The starting design was a 125-residue nanobody directed at a dinitrogenase iron-molybdenum cofactor biosynthesis protein from Spirochaetota, possibly a single domain of it.

Target: MKTAIPTNDKISISNVFGRAEYFAIFDESGIVEILDNRENAKLPGGAGINTAQALIKNEVNRIITIDFGPKAKDTIKDRNIEVIMVKEEKTINDLIKQYK

Starting design: QVQLQESGGGLVQAGGSLRLSCAASGRTSSIDLMGWFRQAPGKEREFVAAILWIYGSTKYVDSVKGRFTISRDNSKNTVYLEMNSLKPEDTAVYYCGAGRPGNLQKIGAEEYDYWGQGTQVTVSS

Folding the sequences together gives this model.
């Protein structure tokens, strides 16, 4: 299972999804990628759609996020992608321990 | 904007050990991935090992598994390659690389934006 977490500092979960600068990607072995999302994050429009598409291309099966907008939701609706909504104040390491 | 400097190479007898160091300076907060590559005369630069900078996840080429260990010290902006049970076929110039974005599943040299000058490792029989 490949899980993505939005982050701006590579340490903590971001408050935003589509305009997050990076995604930490983890599987059963731990973190395997820091995905650079800054080109999508700075789009004048469509950041959520393009970010969701980038995660689909990365073969992500699960997203853990504080925010998840309707355009991103529509983009993944026909995919086998679970979305887990969480509250802020968690580190990526804590989330890995909880959902690994 | 990132400078890398390798050290620790040299001449060693087969079966011996060496520890390579790679000190990073400059805009090191942009580094996601650090790796070691090696190049023997007349050959292409070959992946040896990589580590994700923040999280410490590692990957090795099969020929060095169990003999080489990659590690890092974030407080010193330094990555290490501890090489044990060295063989003559490990003889090469070893290069440190740094890259963005970090992806342990991609082992090609093209994933690395910055390179050190290399350090020679020679293993005599």
């Amino acid at each position: 299972m490949k899980t993505a977490i939005p982050t701006n500092d590579k340490i903590s979960i971001s408050n935003v999804f589509g305009r997050a600068e990076y995604f930490a990607i983890f599987d059963e072995s731990g973190i395997v990628e820091i995905l650079d999302n800054r080109e999508n994050a700075k789009l004048p429009g469509g950041a959520g759609i393009n970010t969701a598409q980038a995660l689909i291309k990365n073969e992500v099966n699960r997203i853990i996020t504080i925010d998840f907008g309707p355009k991103a939701k529509d983009t993944i609706k026909d995919r086998n992608i679970e979305v887990i909504m969480v509250k802020e104040e968690k580190t990526i390491n804590d989330l890995i321990k909880q959902y690994k | 904007q990132v400078q890398l400097q390798e050290s620790g190479g040299g001449l060693v007898q087969a079966g011996g050990s060496l520890r390579l160091s790679c000190a990073a300076s400059g805009r090191t907060s942009s580094i996601d991935l650090m790796g070691w590559f090696r190049q023997a005369p007349g050959k292409e630069r070959e992946f040896v090992a990589a580590i994700l900078w923040i999280y410490g996840s590692t990957k090795y080429v099969d020929s060095v598994k169990g003999r080489f260990t990659i590690s890092r010290d974030n407080s010193k902006n330094t990555v290490y390659l501890e090489m044990n049970s060295l063989k003559p076929e490990d003889t090469a110039v070893y290069y440190c690389g740094a890259g963005r974005p970090g992806n342990l599943q991609k082992i090609g040299a093209e994933e690395y934006d910055y390179w050190g000058q290399g350090t020679q490792v020679t293993v005599s029989s």

Residues are numbered sequentially along each chain. The nanobody lay along the target strand I31–I34, where CDR3 residues G102 and L104 formed backbone-to-backbone hydrogen bonds. CDR2 covered the strand's hydrophobic side chains and reached target loop residue K10, which formed a salt bridge with D32 of CDR1.

All structures and binding changes were computed, and none was checked experimentally. Each candidate was built from and compared with the reference, the best design at that point.

## Candidate 1

In the R100E/P101A/E111Q variant, the interaction with the target was predicted to strengthen. In CDR3, R100 had sat near the like-charged target R38; E100 formed a salt bridge with it and a backbone hydrogen bond to target K10. A101 rested against target I34 and D36, which proline had only grazed, while position 111 made no steady contact. Binder S30 gained a backbone hydrogen bond to K10, and binder D32 lost its salt bridge and I34 contact. Charge reversal plausibly helped, although it was not isolated. This candidate became the reference.

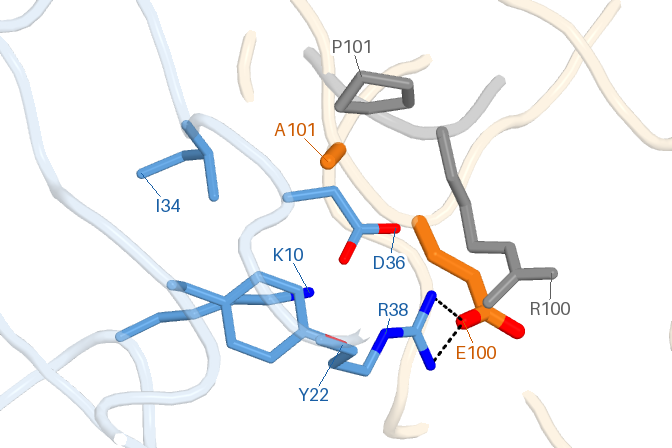
R100E and P101A near target K10, Y22, I34, D36 and R38, with old side chains gray, new ones orange and target residues blue. Here and below, any dashes link polar atoms that lie close in one sampled model; the text follows the consensus of the predictions, so the two can differ.

## Candidate 2

The D32A/I54A/G102H variant was predicted to perform worse than the reference. Neither alanine touched the target steadily, whereas I54 had leaned on target K10. H102 kept the backbone bond to target I34 and added side-chain contact. The pose shifted: binder Q105 gained hydrogen bonds to target K2 and E33, but binder S30 and Y55 lost theirs to K10.

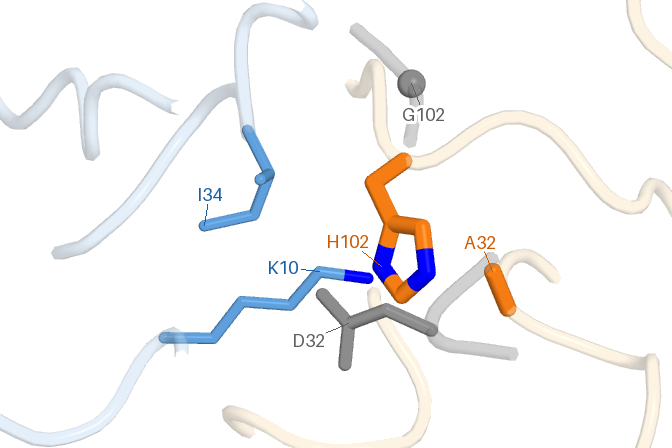
G102H and D32A near target K10 and I34.

## Candidate 3

After L52F and A101G, the modelled interface was plausibly less stable. In CDR2, F52 extended leucine's coverage of target I31 and V32 to E33 and I34, but G101 gave up alanine's fit against I34 and D36. Binder D32 regained its salt bridge, while S30 lost its hydrogen bond and Y55 left target I92 and N93. These losses apparently outweighed the gains.

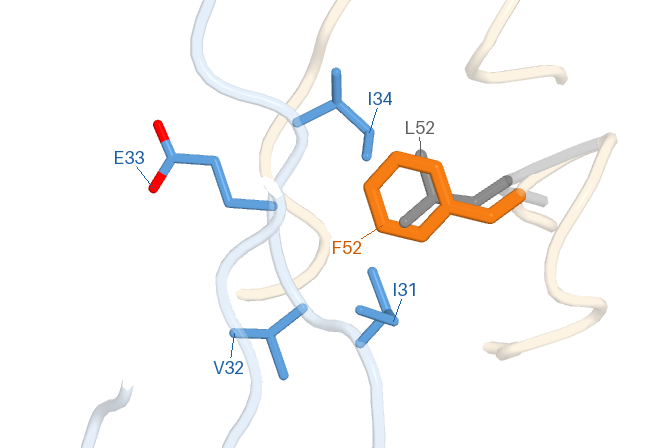
L52F near target I31, V32, E33 and I34.

## Candidate 4

I54D greatly weakened the predicted interaction, and no reliable placement emerged. Although aspartate might have paired with target K10, isoleucine's nonpolar contact, presumably with the lysine's hydrocarbon stem, appeared more useful.

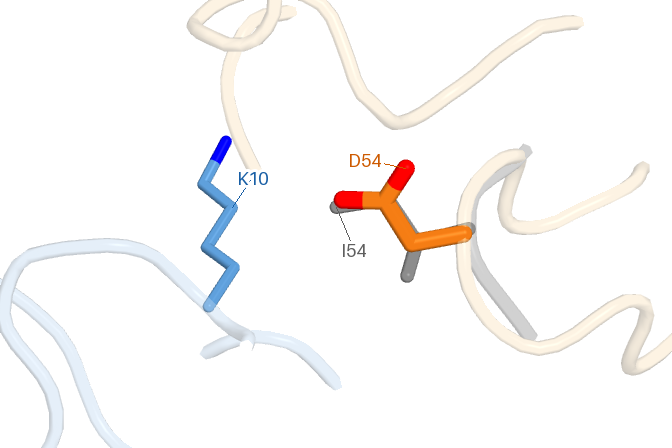
I54D near target K10.

## Candidate 5

The G102Y/N103K variant performed far worse than the reference in prediction, and its position was uncertain. G102 had bonded to the backbone of target I34, and N103 had hydrogen-bonded to target E33. Larger side chains may have disturbed this strand pairing, despite lysine's complementary charge.

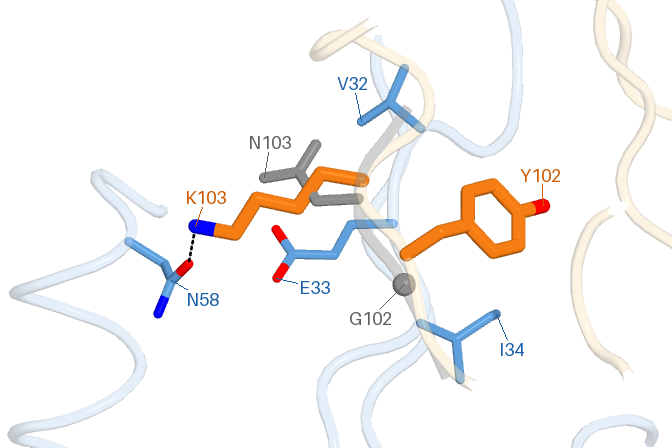
G102Y and N103K near target V32, E33, I34 and N58.

## Candidate 6

After Q105E, the computed interface was plausibly as stable as before. In CDR3, glutamine had only brushed target V32. Glutamate formed a salt bridge with target K2 but approached the negatively charged target D27, and the effects may have cancelled. The reference was unchanged.

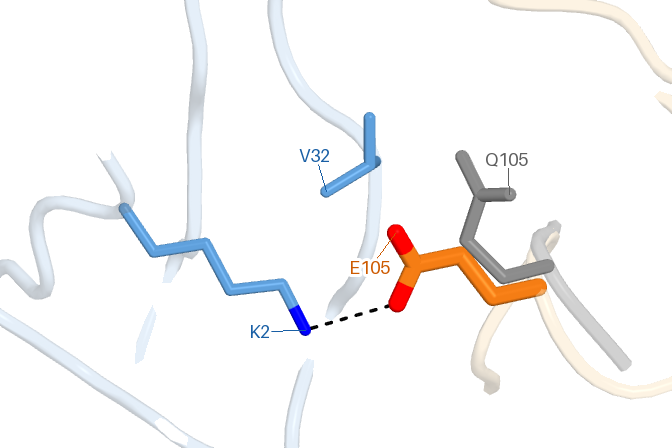
Q105E near target K2 and V32.

## Candidate 7

In the S30T/Y55F variant, the predicted interaction was greatly weakened, leaving no dependable pose. Both original residues had hydrogen-bonded to target K10. Phenylalanine lacked the hydroxyl that reached the K10 backbone, and branched threonine may have altered CDR1; their effects could not be separated.

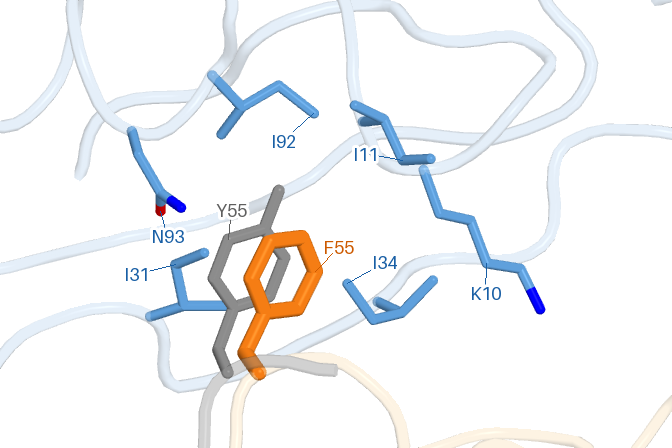
Y55F near target K10, I11, I31, I34, I92 and N93.

## Candidate 8

The Y55I variant was expected to perform far worse than the reference and could not be placed with confidence. Tyrosine had bonded to the target K10 backbone while resting against target I31, I92 and N93. Isoleucine offered no hydroxyl and probably too little reach.

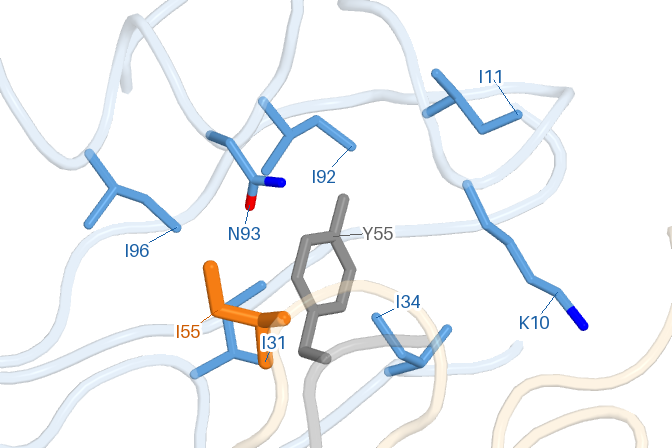
Y55I near target K10, I11, I31, I34, I92, N93 and I96.

## Candidate 9

After L52W and L104V, the modelled interface was plausibly far less stable, with no well-defined arrangement. Tryptophan may have been too large for leucine's place on target I31 and V32, or branched valine may have disturbed the backbone bond from position 104 to V32.

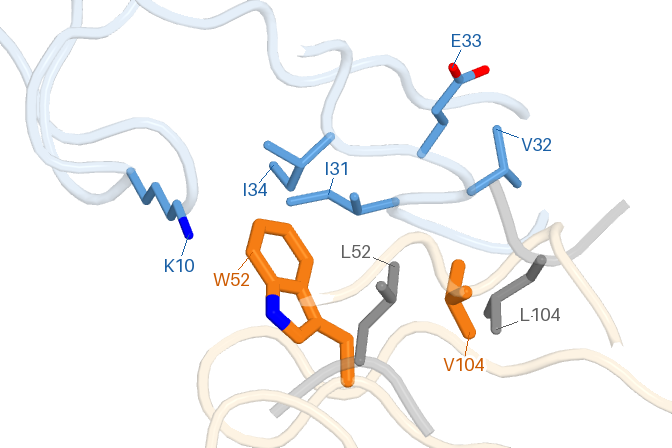
L52W and L104V near target K10, I31, V32, E33 and I34.

## Candidate 10

I54N greatly weakened the predicted interaction and left the pose unresolved. Neutral asparagine fared as poorly as aspartate, suggesting that the contact with target K10 depended on a sizeable nonpolar side chain.

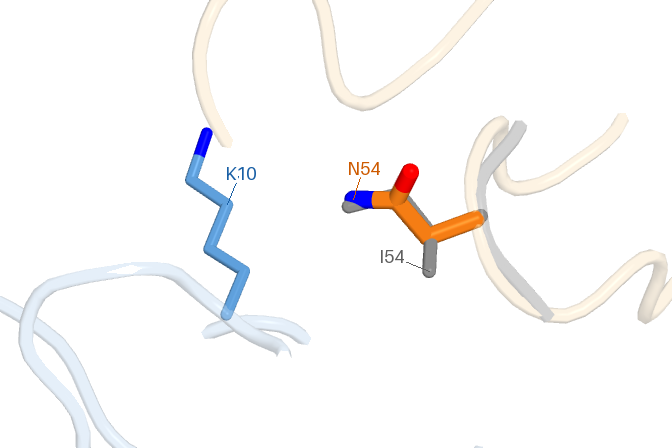
I54N near target K10.

## Candidate 11

The Y55P/G102D variant was predicted to perform far worse than the reference, and no credible complex emerged. Proline removed the ring and hydroxyl that had engaged target I31, I92, N93 and K10. Aspartate added a charge near acidic target E33 and D36. Either could have been responsible.

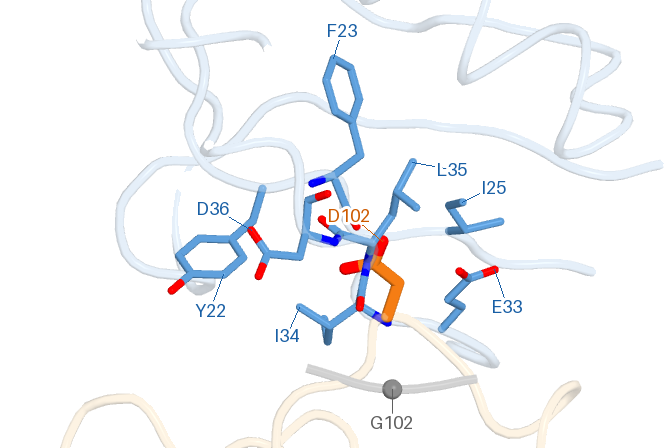
G102D, laid onto the earlier design's pose, near target Y22, F23, I25, E33, I34, L35 and D36.

## Candidate 12

After L52F and Q105E, the computed interface was plausibly more stable. F52 again covered target I31 through I34, and E105 again paired with target K2 near D27. Since Q105E alone had been neutral, the broader aromatic contact probably supplied the gain, which also cast suspicion on A101G in candidate 3. This candidate became the reference.

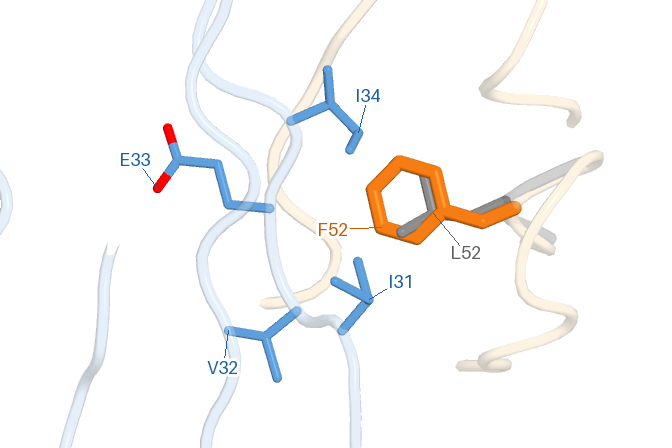
L52F near target I31, V32, E33 and I34.

## Candidate 13

In the Y55F/A101G variant, the predicted interaction was weakened. F55 touched target I31, I34 and I92 but lost the hydrogen bond to target K10, and G101 largely withdrew from I34. Binder S30, I54 and E100 also lost their K10 contacts, for which a restored salt bridge from binder D32 apparently did not compensate.

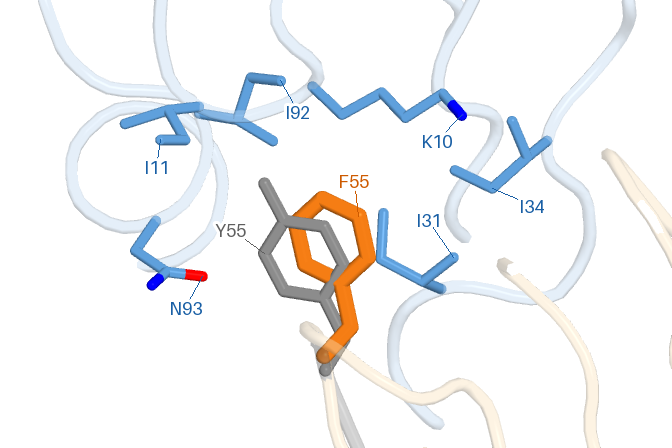
Y55F near target K10, I11, I31, I34, I92 and N93.

## Candidate 14

The D32A variant was predicted to perform better than the reference. Aspartate had touched target K10 without a salt bridge; alanine touched both K10 and target I34. A small nonpolar group probably suited this spot better than an unpaired charge. Binder E105 lost both its salt bridge to target K2 and its proximity to D27. This candidate became the reference.

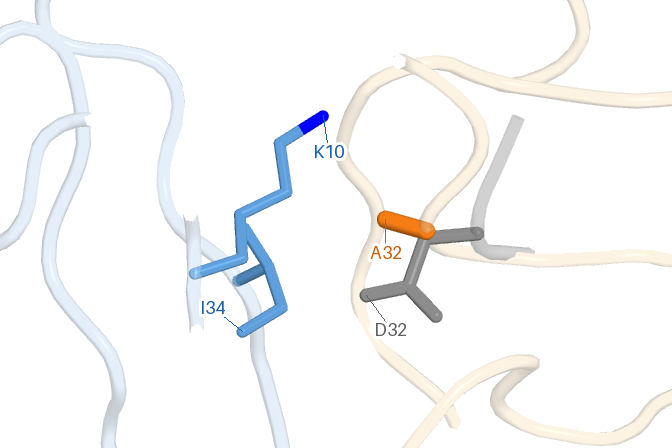
D32A near target K10 and I34.

## Candidate 15

After F52N and E100P, the modelled interface was plausibly far less stable, and the binder's position was undetermined. Asparagine removed the ring covering target I31 through I34, while proline removed the charge that had paired with target R38. Either loss might have sufficed.

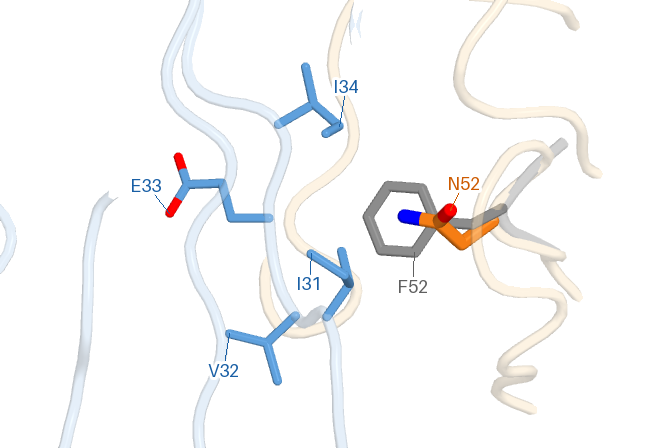
F52N, laid onto the earlier design's pose, near target I31, V32, E33 and I34.

## Candidate 16

S57L greatly weakened the predicted interaction. In CDR2, serine had hydrogen-bonded to the backbone of target I31. Leucine could not supply that bond and only skimmed target S29 and I31, suggesting that the small hydroxyl side chain anchored this end of the strand.

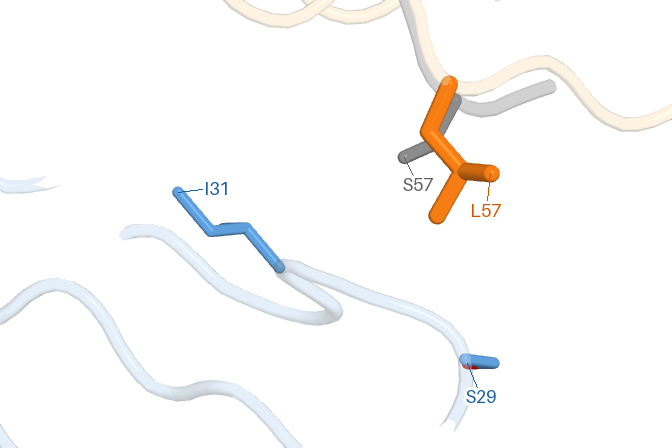
S57L near target S29 and I31.

## Candidate 17

The A32W/L104F variant was expected to perform far worse than the reference. W32 left target K10 and lay on target I31, E33 and I34, while F104 kept the backbone bond to target V32 and added side-chain contact. Binder F52 lost I31, V32 and E33, plausibly crowded out by the new rings.

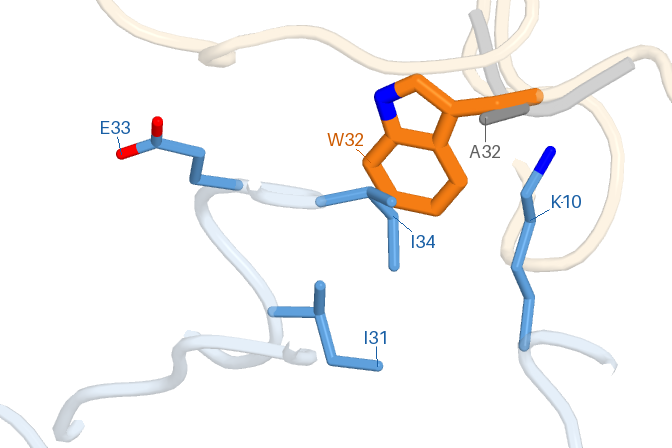
A32W near target K10, I31, E33 and I34.

## Final design and target preferences

Candidate 14 was the best overall, carrying D32A, L52F, R100E, P101A, Q105E and E111Q. It was predicted to bind far better than the starting design, through a confidently modelled interface.

Final design: QVQLQESGGGLVQAGGSLRLSCAASGRTSSIALMGWFRQAPGKEREFVAAIFWIYGSTKYVDSVKGRFTISRDNSKNTVYLEMNSLKPEDTAVYYCGAGEAGNLEKIGAEQYDYWGQGTQVTVSS

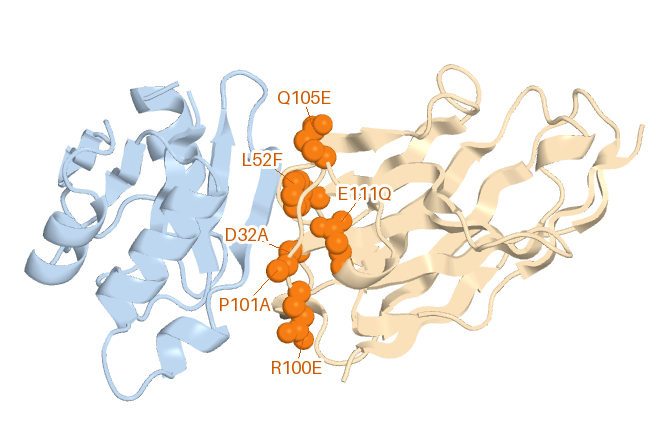
The final complex, with the target pale blue, the binder pale orange and side chains differing from the start as orange spheres.

Along the target's I31–I34 strand, the predictions favored backbone pairing through binder G102 and L104, hydrogen bonds from S57 and N103, and nonpolar cover from phenylalanine at 52 and alanines at 32 and 101. Around target K10, they favored isoleucine at 54 and tyrosine at 55, supported by backbone bonds from binder S30 and E100. Glutamate at 100 also complemented target R38, whereas positions 105 and 111 made no steady contact in the final model.

The predictions disfavored polar residues at 54, isoleucine at 55 and leucine at 57. Glycine at 101, phenylalanine at 55, tryptophan at 32 or 52, and any replacement of G102 appeared only in poorer combinations, so the evidence against them was less direct.